# Reading a minibinder's interface with Acb1

The binder covers a surface of the anti-CBASS protein Acb1 where strands carrying tyrosines and histidines are bordered by loops rich in acidic residues. It is a 69-residue minibinder that reaches this surface with three helices and a loop. The structures are models, so every effect on binding described here is a prediction, not a measurement.

Target sequence: MNPKSFREHLNQTSTDFITEAPHMNYPTGVYVAVLPDEETNTSIKNFQNELKKDLLKDVEMNDEIHTTLIYSNKPLKEKVKHTNKHHKASFDGYALFGEEQDVLVMKLKSVSLHERNQELTNEYGFISDYDSYNPHITLSYGAKGVDLSKLPDYNGSIVLHKEYSEDLDEDWGDTNE

Starting binder sequence: QKIDFRALIKDDHPDVKQYARRFLKAYVASGGEIEKLNPEKFAPEPPAMRRYVLSRLEKIRAKILAAQQ

Modelled complex:
């Protein structure tokens, strides 16, 4: 059995054909992200392989390179009009994210990613589920105890594009809010 | 004992948070019957993310079990 990609898995629940009916009801929030161009994807995959040779040999690498633009628990006012912009970014160090502080990410410095996050917030009324926007690329999951100071800098291409969105599933409702 | 589920997953990474939400939704829908929930049914398919999410869901499950004691 071949596991489906993260993006494929997220998309499968939306199997209904939707004619171009405006103002569809969106009772849940939204996740918006961008994908690396081919050069960036290859470069990061090669870099992940280099990291696995030594410091991260026992850590699972992320197969699906992407960067979140926003995760909003609030319903959309309207469907996101995606852009074709290529977002250039540069490596801005490492961090450990997630509730367990064990998701290894490359932080990104990028004016255009921040501008797009702000556009999504302002234009669509998105309310981020996070206190601040920290653009990043996830390199691996479950990276407990990694000494970030020993990791080499990433100096390759970082260009992100092909914006997409996914509706979030309903949450547990008002009974726990 | 009552668990604040929104606080429990507040800091989960965006790629992971949706799966935690699905699990907690199912828990609430079950009427609190945590033993009927199998984390493997809620995890994504890509192998690295699947293993990480499963571990995370088991930790959430353990907190629920402890709160029920």

In the starting model, the binder's loop from D11 to D15 lies against target Y31, H66, E99, Y130 and H136. Helices 1 and 2 gather around target W172, while helix 3 faces target E60, E100, D102 and Y141. Each variant makes one substitution in the best design so far and is compared with that design.

## D11N

What happens when the binder's loop residue D11 trades its charge for a neutral amide?

Result: The predicted effect is negative, and the starting design is retained. D11 packs against target E99 and hydrogen bonds to it backbone to backbone, despite their like charges. N11 keeps both interactions and removes the charge conflict, but binder P14 loses its packing on target Y31 and T68. That loss may outweigh the relief, though the contacts do not settle it.

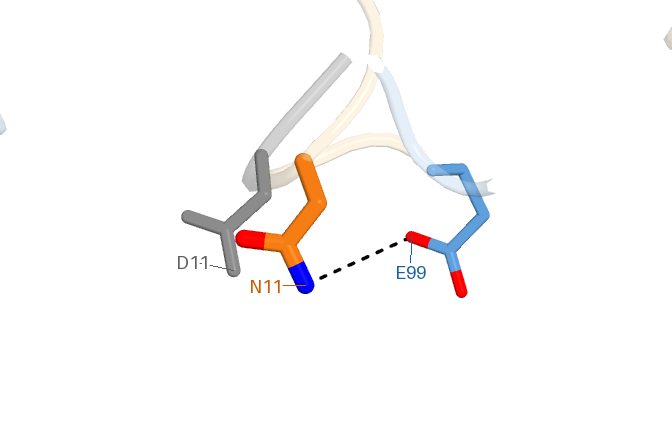
D11N beside target E99, with the old side chain in gray, the new one in orange and target residues in blue. The close-ups each come from a single predicted structure, whose polar contacts are dashed; the text goes by what most predictions agree on, which may be fewer bonds.

## D15K

How does the binder fare with lysine replacing D15 in the same loop?

Result: This variant is predicted to bind worse and is dropped. D15 hydrogen bonds to target Y31 and H66. K15 only packs against them, forms a salt bridge with target E166, and the binder shifts. The new charge pair apparently does not make up for the aspartate's short-range hydrogen bonds.

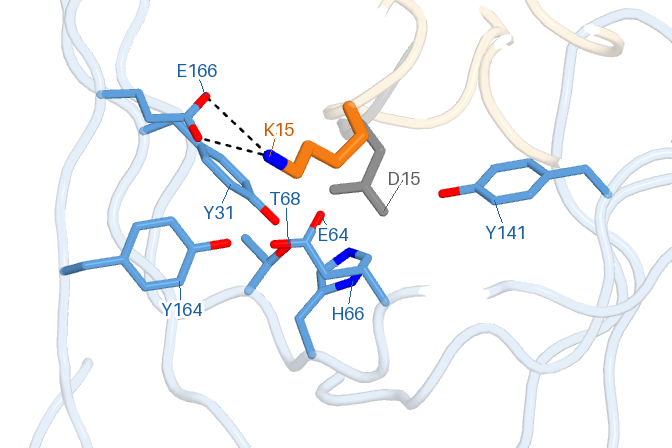
D15K with target Y31, H66, Y141 and E166 among the surrounding residues.

## Y52R

What follows from putting arginine in place of Y52 on the binder's helix 3?

Result: The predicted effect is strongly negative, so Y52 stays. The tyrosine hydrogen bonds to target D102 and packs against D102, V103, Y141 and G142. With arginine, the model finds no reliable placement for the binder. Although a positive charge might seem to suit D102, this site probably needs the ring's broad packing surface.

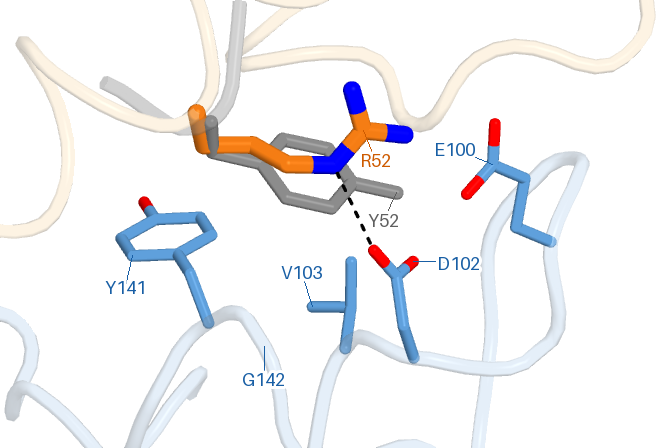
Y52R with target E100, D102, V103, Y141 and G142.

## M49H

Does predicted binding change when M49, also on helix 3, becomes histidine?

Result: The variant is predicted to bind better and becomes the best design so far. Both side chains pack against target Y141. Elsewhere, binder R6 gains packing on target W172, D12 no longer sits close to the like charge of target E99, and P14 loses contact with target Y31 and Y71. A compact ring may suit Y141 better than a flexible chain, but these mixed changes offer no single explanation.

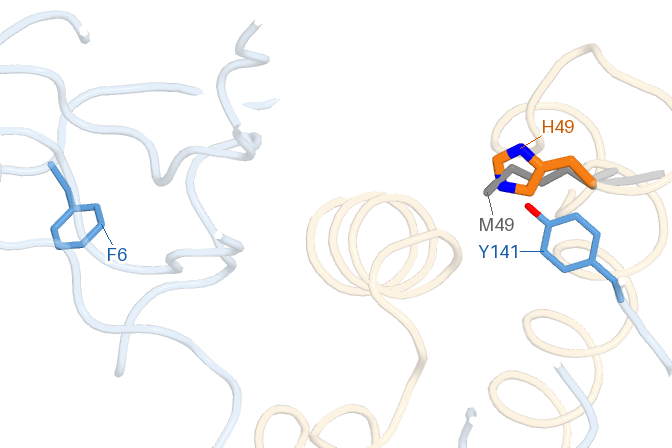
M49H near target F6 and Y141.

## K17D

With H49 in place, what does reversing the charge of K17 on helix 2 do?

Result: Predicted binding is far worse, and K17 is kept. The lysine packs against target Y71 and Y130 and forms a salt bridge with target D129. D17 offers only a hydrogen bond to Y130. The binder shifts, and its F5 and R6 lose contact with target W172. A long, positive side chain seems to serve both the rings and the nearby acid, which aspartate cannot do.

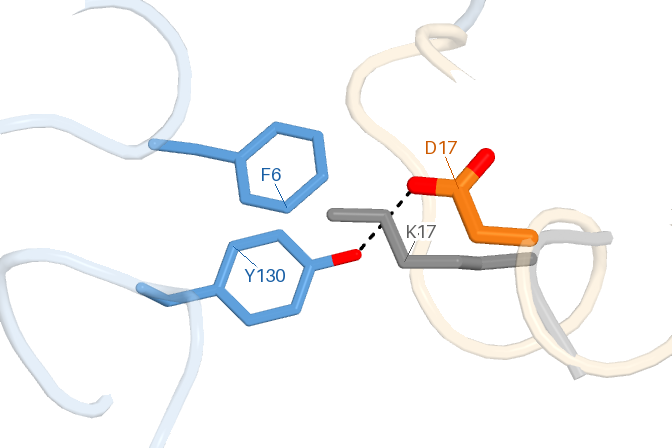
K17D near target F6 and Y130, with the old binder laid onto the new pose.

## P14Y

How does a tyrosine compare with the proline at binder loop position 14?

Result: The predicted effect is negative, and the proline remains. P14 packs against target Y130. Y14 reaches target T68, Y71 and H136 as well and makes a backbone hydrogen bond to Y130, while binder Y52 loses contact with target G142. Wider contact does not guarantee a better design: proline's rigidity may help shape this loop.

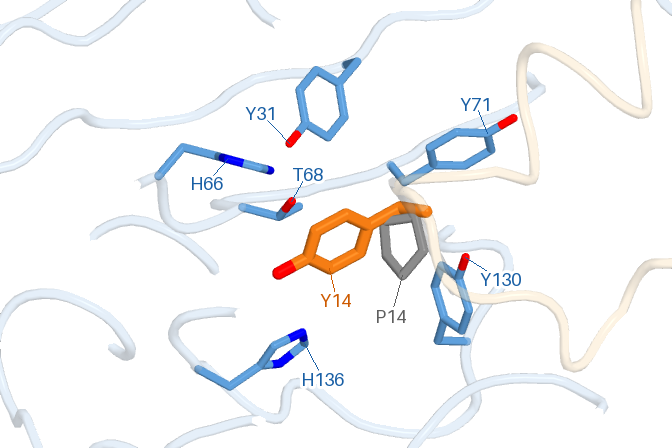
P14Y among target Y31, H66, T68, Y71, Y130 and H136.

## R6E

What is the effect of turning R6 on the binder's helix 1 into glutamate?

Result: The binder is predicted to bind worse, so the substitution is discarded. R6 forms salt bridges with target D171 and D174, hydrogen bonds to the backbone of target G173 and packs on W172. E6 keeps only the packing and lies near the like charge of target D129. Binder R21 gains a salt bridge with D129, but this seems too little to replace what R6 offers the acidic stretch.

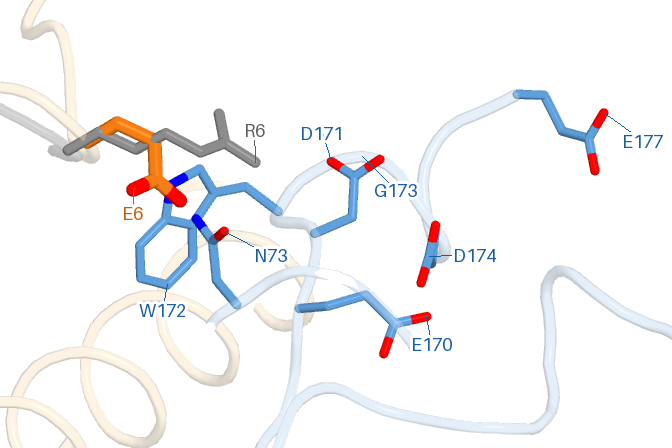
R6E beside target D171, W172, G173 and D174.

## D15T

How does threonine, small and polar but uncharged, perform in place of binder D15?

Result: The predicted effect is large and negative, and D15 is retained. In the best design so far, D15 hydrogen bonds to target H66 and Y141. T15 keeps the bond to Y141 but merely packs on H66. The binder shifts, and its H13 loses contact with target F97. As with lysine, the missing hydrogen bond to H66 is a plausible cause.

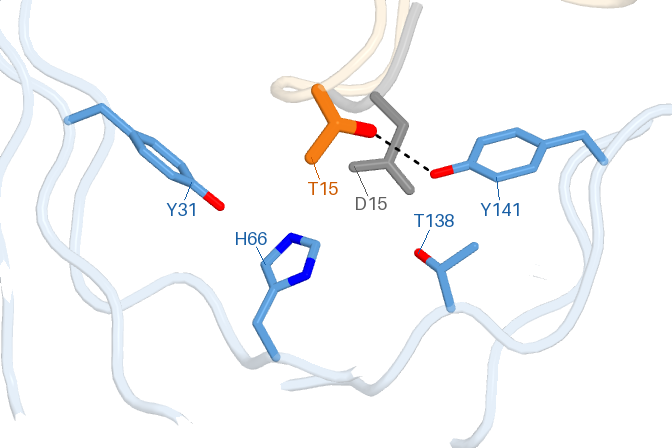
D15T with target Y31, H66, T138 and Y141.

## R6F

What happens if binder R6, next to target W172, becomes an aromatic phenylalanine?

Result: This variant is predicted to bind worse and is set aside. The arginine's salt bridges, hydrogen bond and packing disappear, and F6 finds no lasting partner on the target. The pose changes, and binder F5 also leaves W172. Together with R6E, this suggests that the position benefits from a positive charge, which a ring cannot supply.

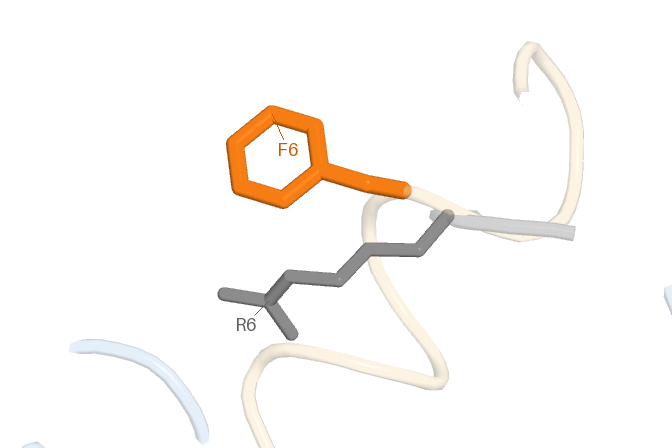
R6F with the old binder laid onto the new pose and no target residue close enough to draw.

## P46K

What does lysine do in place of P46, in the binder loop leading into helix 3?

Result: Predicted binding falls sharply, so P46 stays. The proline only grazes target E64, and K46 packs against it without forming a salt bridge. Meanwhile, binder D11 loses its backbone hydrogen bond to target E99, K17 its packing on target Y130, and Y52 its packing on target G142. These scattered losses suggest that proline supports the binder's shape.

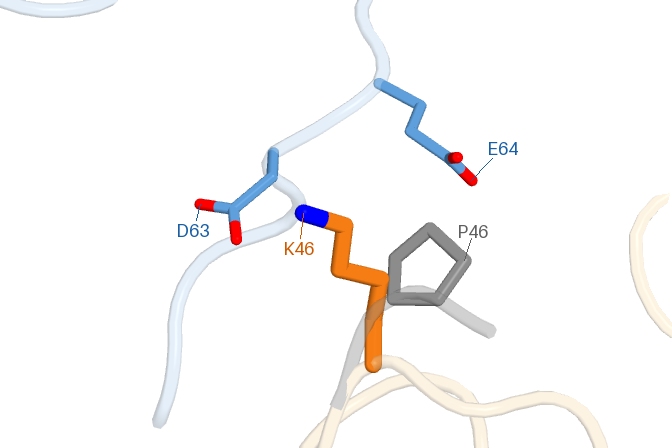
P46K beside target D63 and E64.

## L24M

How does the binder respond when L24 on helix 2 becomes methionine?

Result: The predicted effect is negative, and leucine is kept. L24 packs against target W172, whereas M24 makes no consistent contact with the target. Binder R6 also loses its packing on W172. Branched leucine may present a firmer surface to the tryptophan than flexible methionine does.

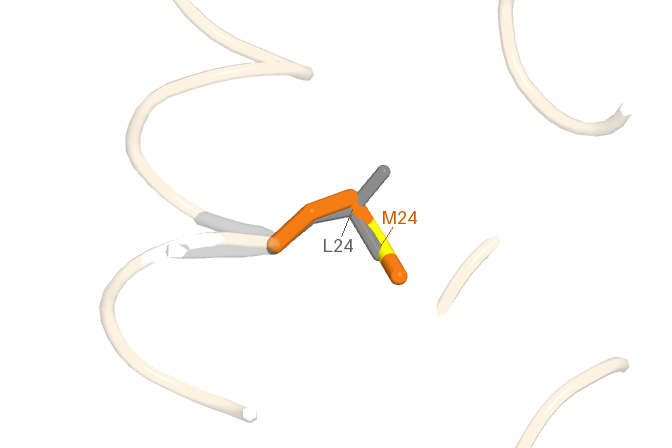
L24M with the old binder laid onto the new pose and no target residue near enough to show.

## D11N with H49 present

What does asparagine at binder position 11 do in the design that carries H49?

Result: Here the predicted effect is positive, and N11 joins H49 in the best design so far. The asparagine preserves the packing and backbone hydrogen bond with target E99 while removing the like charge. That relief also occurred in the starting design, so it cannot explain the outcome alone. This time no contacts are lost elsewhere, which suggests that the benefit depends on the rest of the interface.

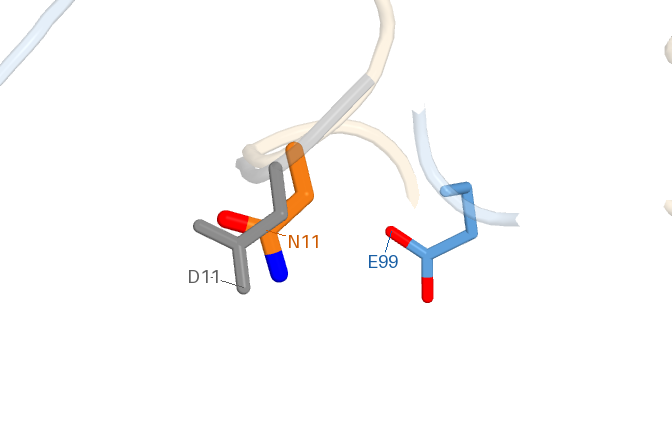
D11N next to target E99.

## H49L

How does leucine compare with histidine at position 49 of the binder's helix 3?

Result: Leucine is predicted to bind worse, so H49 remains. Both pack against target Y141. Binder P14 gains contact with target Y71, but K17 loses its packing on target Y130, and K10 its salt bridge with target D131. Histidine now outperforms two nonpolar chains, which hints that its ring or polarity matters, although the local contacts do not distinguish them.

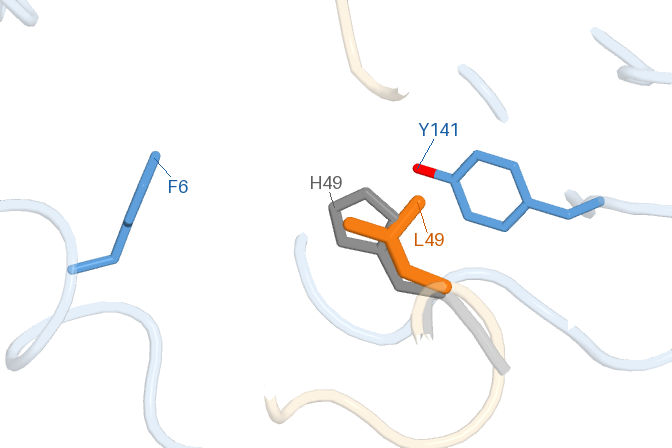
H49L near target F6 and Y141.

## D15A

What happens when binder D15 is trimmed to alanine?

Result: The predicted effect is strongly negative, and the variant is dropped. A methyl group cannot make the aspartate's hydrogen bonds to target H66 and Y141, and the model yields no dependable pose. With lysine and threonine also faring worse, the carboxylate appears to anchor the loop.

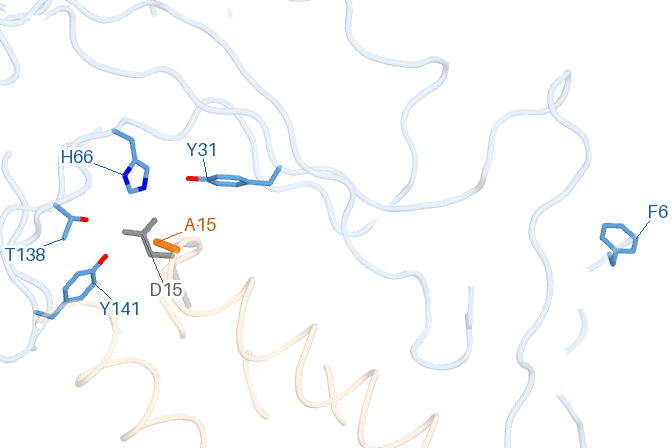
D15A with target F6, Y31, H66, T138 and Y141.

## K59H

How does histidine fare in place of K59 on the binder's helix 3?

Result: This variant is predicted to bind much worse, so K59 is retained. The lysine packs against target E100 and forms a salt bridge with it, while H59 hardly reaches it. Binder P14 and K17 also lose their packing on target Y130. Shorter and mostly uncharged, histidine probably cannot secure this end of the helix.

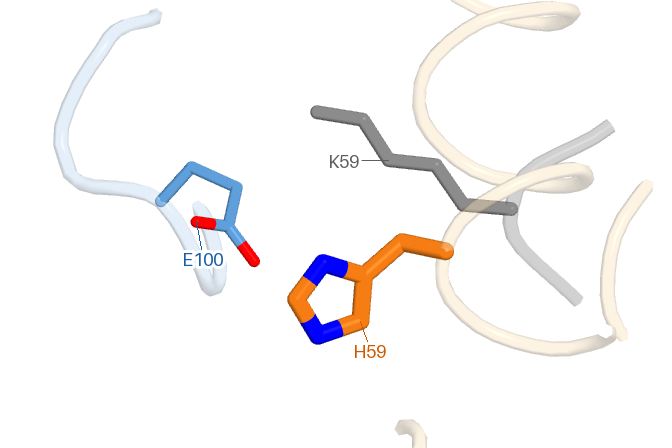
K59H beside target E100.

## Y52E

What is the effect of glutamate at the position of binder Y52?

Result: Predicted binding is far worse, and the tyrosine stays. E52 still packs on target Y141, but gives up the packing on target V103 and G142 and replaces a hydrogen bond to D102 with a like-charge pairing. Since arginine also does badly here, the shared problem is probably the missing aromatic ring, with repulsion an added cost for glutamate.

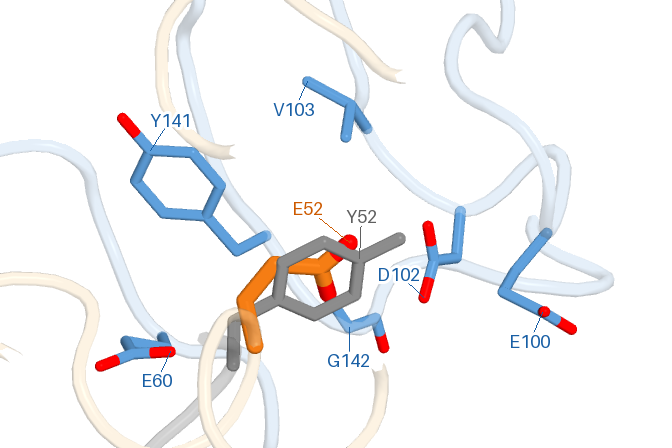
Y52E with target D102, V103, Y141 and G142 among its neighbors.

## L24M with N11 present

What does methionine at binder position 24 do now that the design carries N11?

Result: The predicted effect is again negative, and L24 is kept. This time M24 packs against target W172 just as leucine does, so lost contact cannot account for both outcomes. Leucine's shape may simply fit better, but the contacts do not show why.

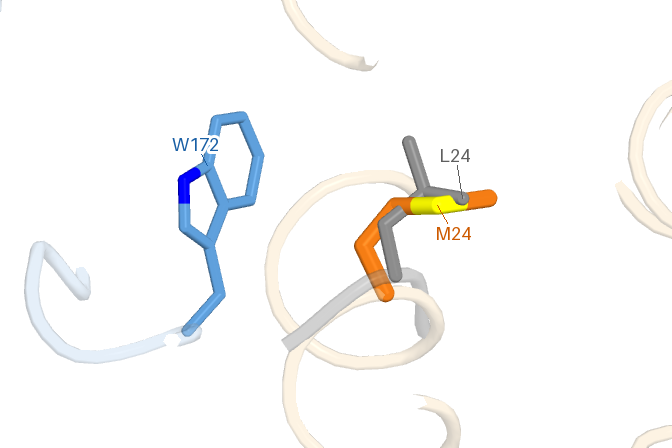
L24M against target W172.

## D12Y

What follows when the binder's loop residue D12 becomes tyrosine?

Result: The variant is predicted to bind better, and Y12 is carried forward. Like D12, it packs on target E99 and makes a backbone hydrogen bond to target Y130. Binder R56 gains a salt bridge with E99 and packing on target E100, and R22 gains a salt bridge with target E166. In exchange, binder N11 leaves E99 and K10 loses its salt bridge with target D131. Removing an acid beside E99 may make it easier for R56 to engage that loop.

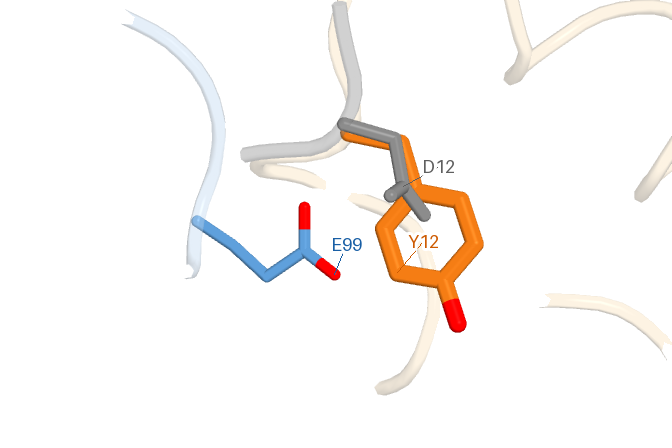
D12Y beside target E99.

## The resulting design

The best design overall combines M49H, D11N and D12Y. It is predicted to bind far better than the starting design, and its interface is modeled with confidence.

Final binder sequence: QKIDFRALIKNYHPDVKQYARRFLKAYVASGGEIEKLNPEKFAPEPPAHRRYVLSRLEKIRAKILAAQQ

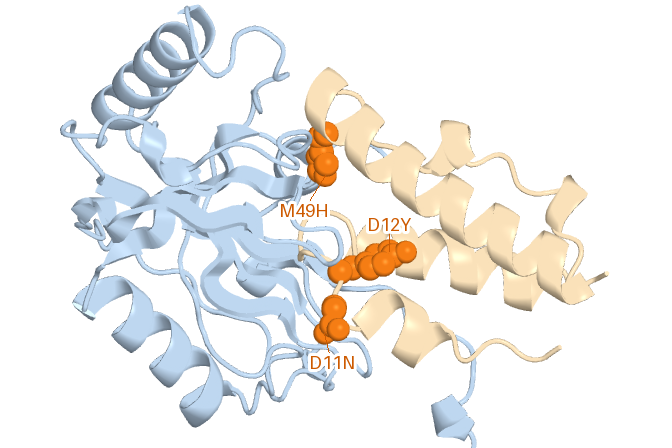
The whole final complex, with the target in pale blue, the binder in pale orange and side chains that differ from the start as orange spheres.

## What Acb1 wants from a binder

At the center of the interface, the predictions favor aspartate at binder position 15, hydrogen bonding to target H66 and Y141. They also favor rings against Y141: tyrosine at 52, which packs on target V103 too, and histidine at 49. Around target W172, leucine is preferred to methionine at 24, alongside binder F5 and V28, which were never varied.

Toward the acidic loops, the predictions favor long, positive side chains: binder R6 for target D171, K17 for D129 and K59 for E100. Binder R51 and R56 follow the same pattern but are untested. Near target E99, neutral residues are favored at binder positions 11 and 12, although N11 helps only in the design carrying H49 and no longer touches E99 once Y12 is present.

The predictions argue against replacing D15, putting either charge at 52, placing acids at 6 or 17, and exchanging the prolines at 14 and 46 for larger residues merely to add contact.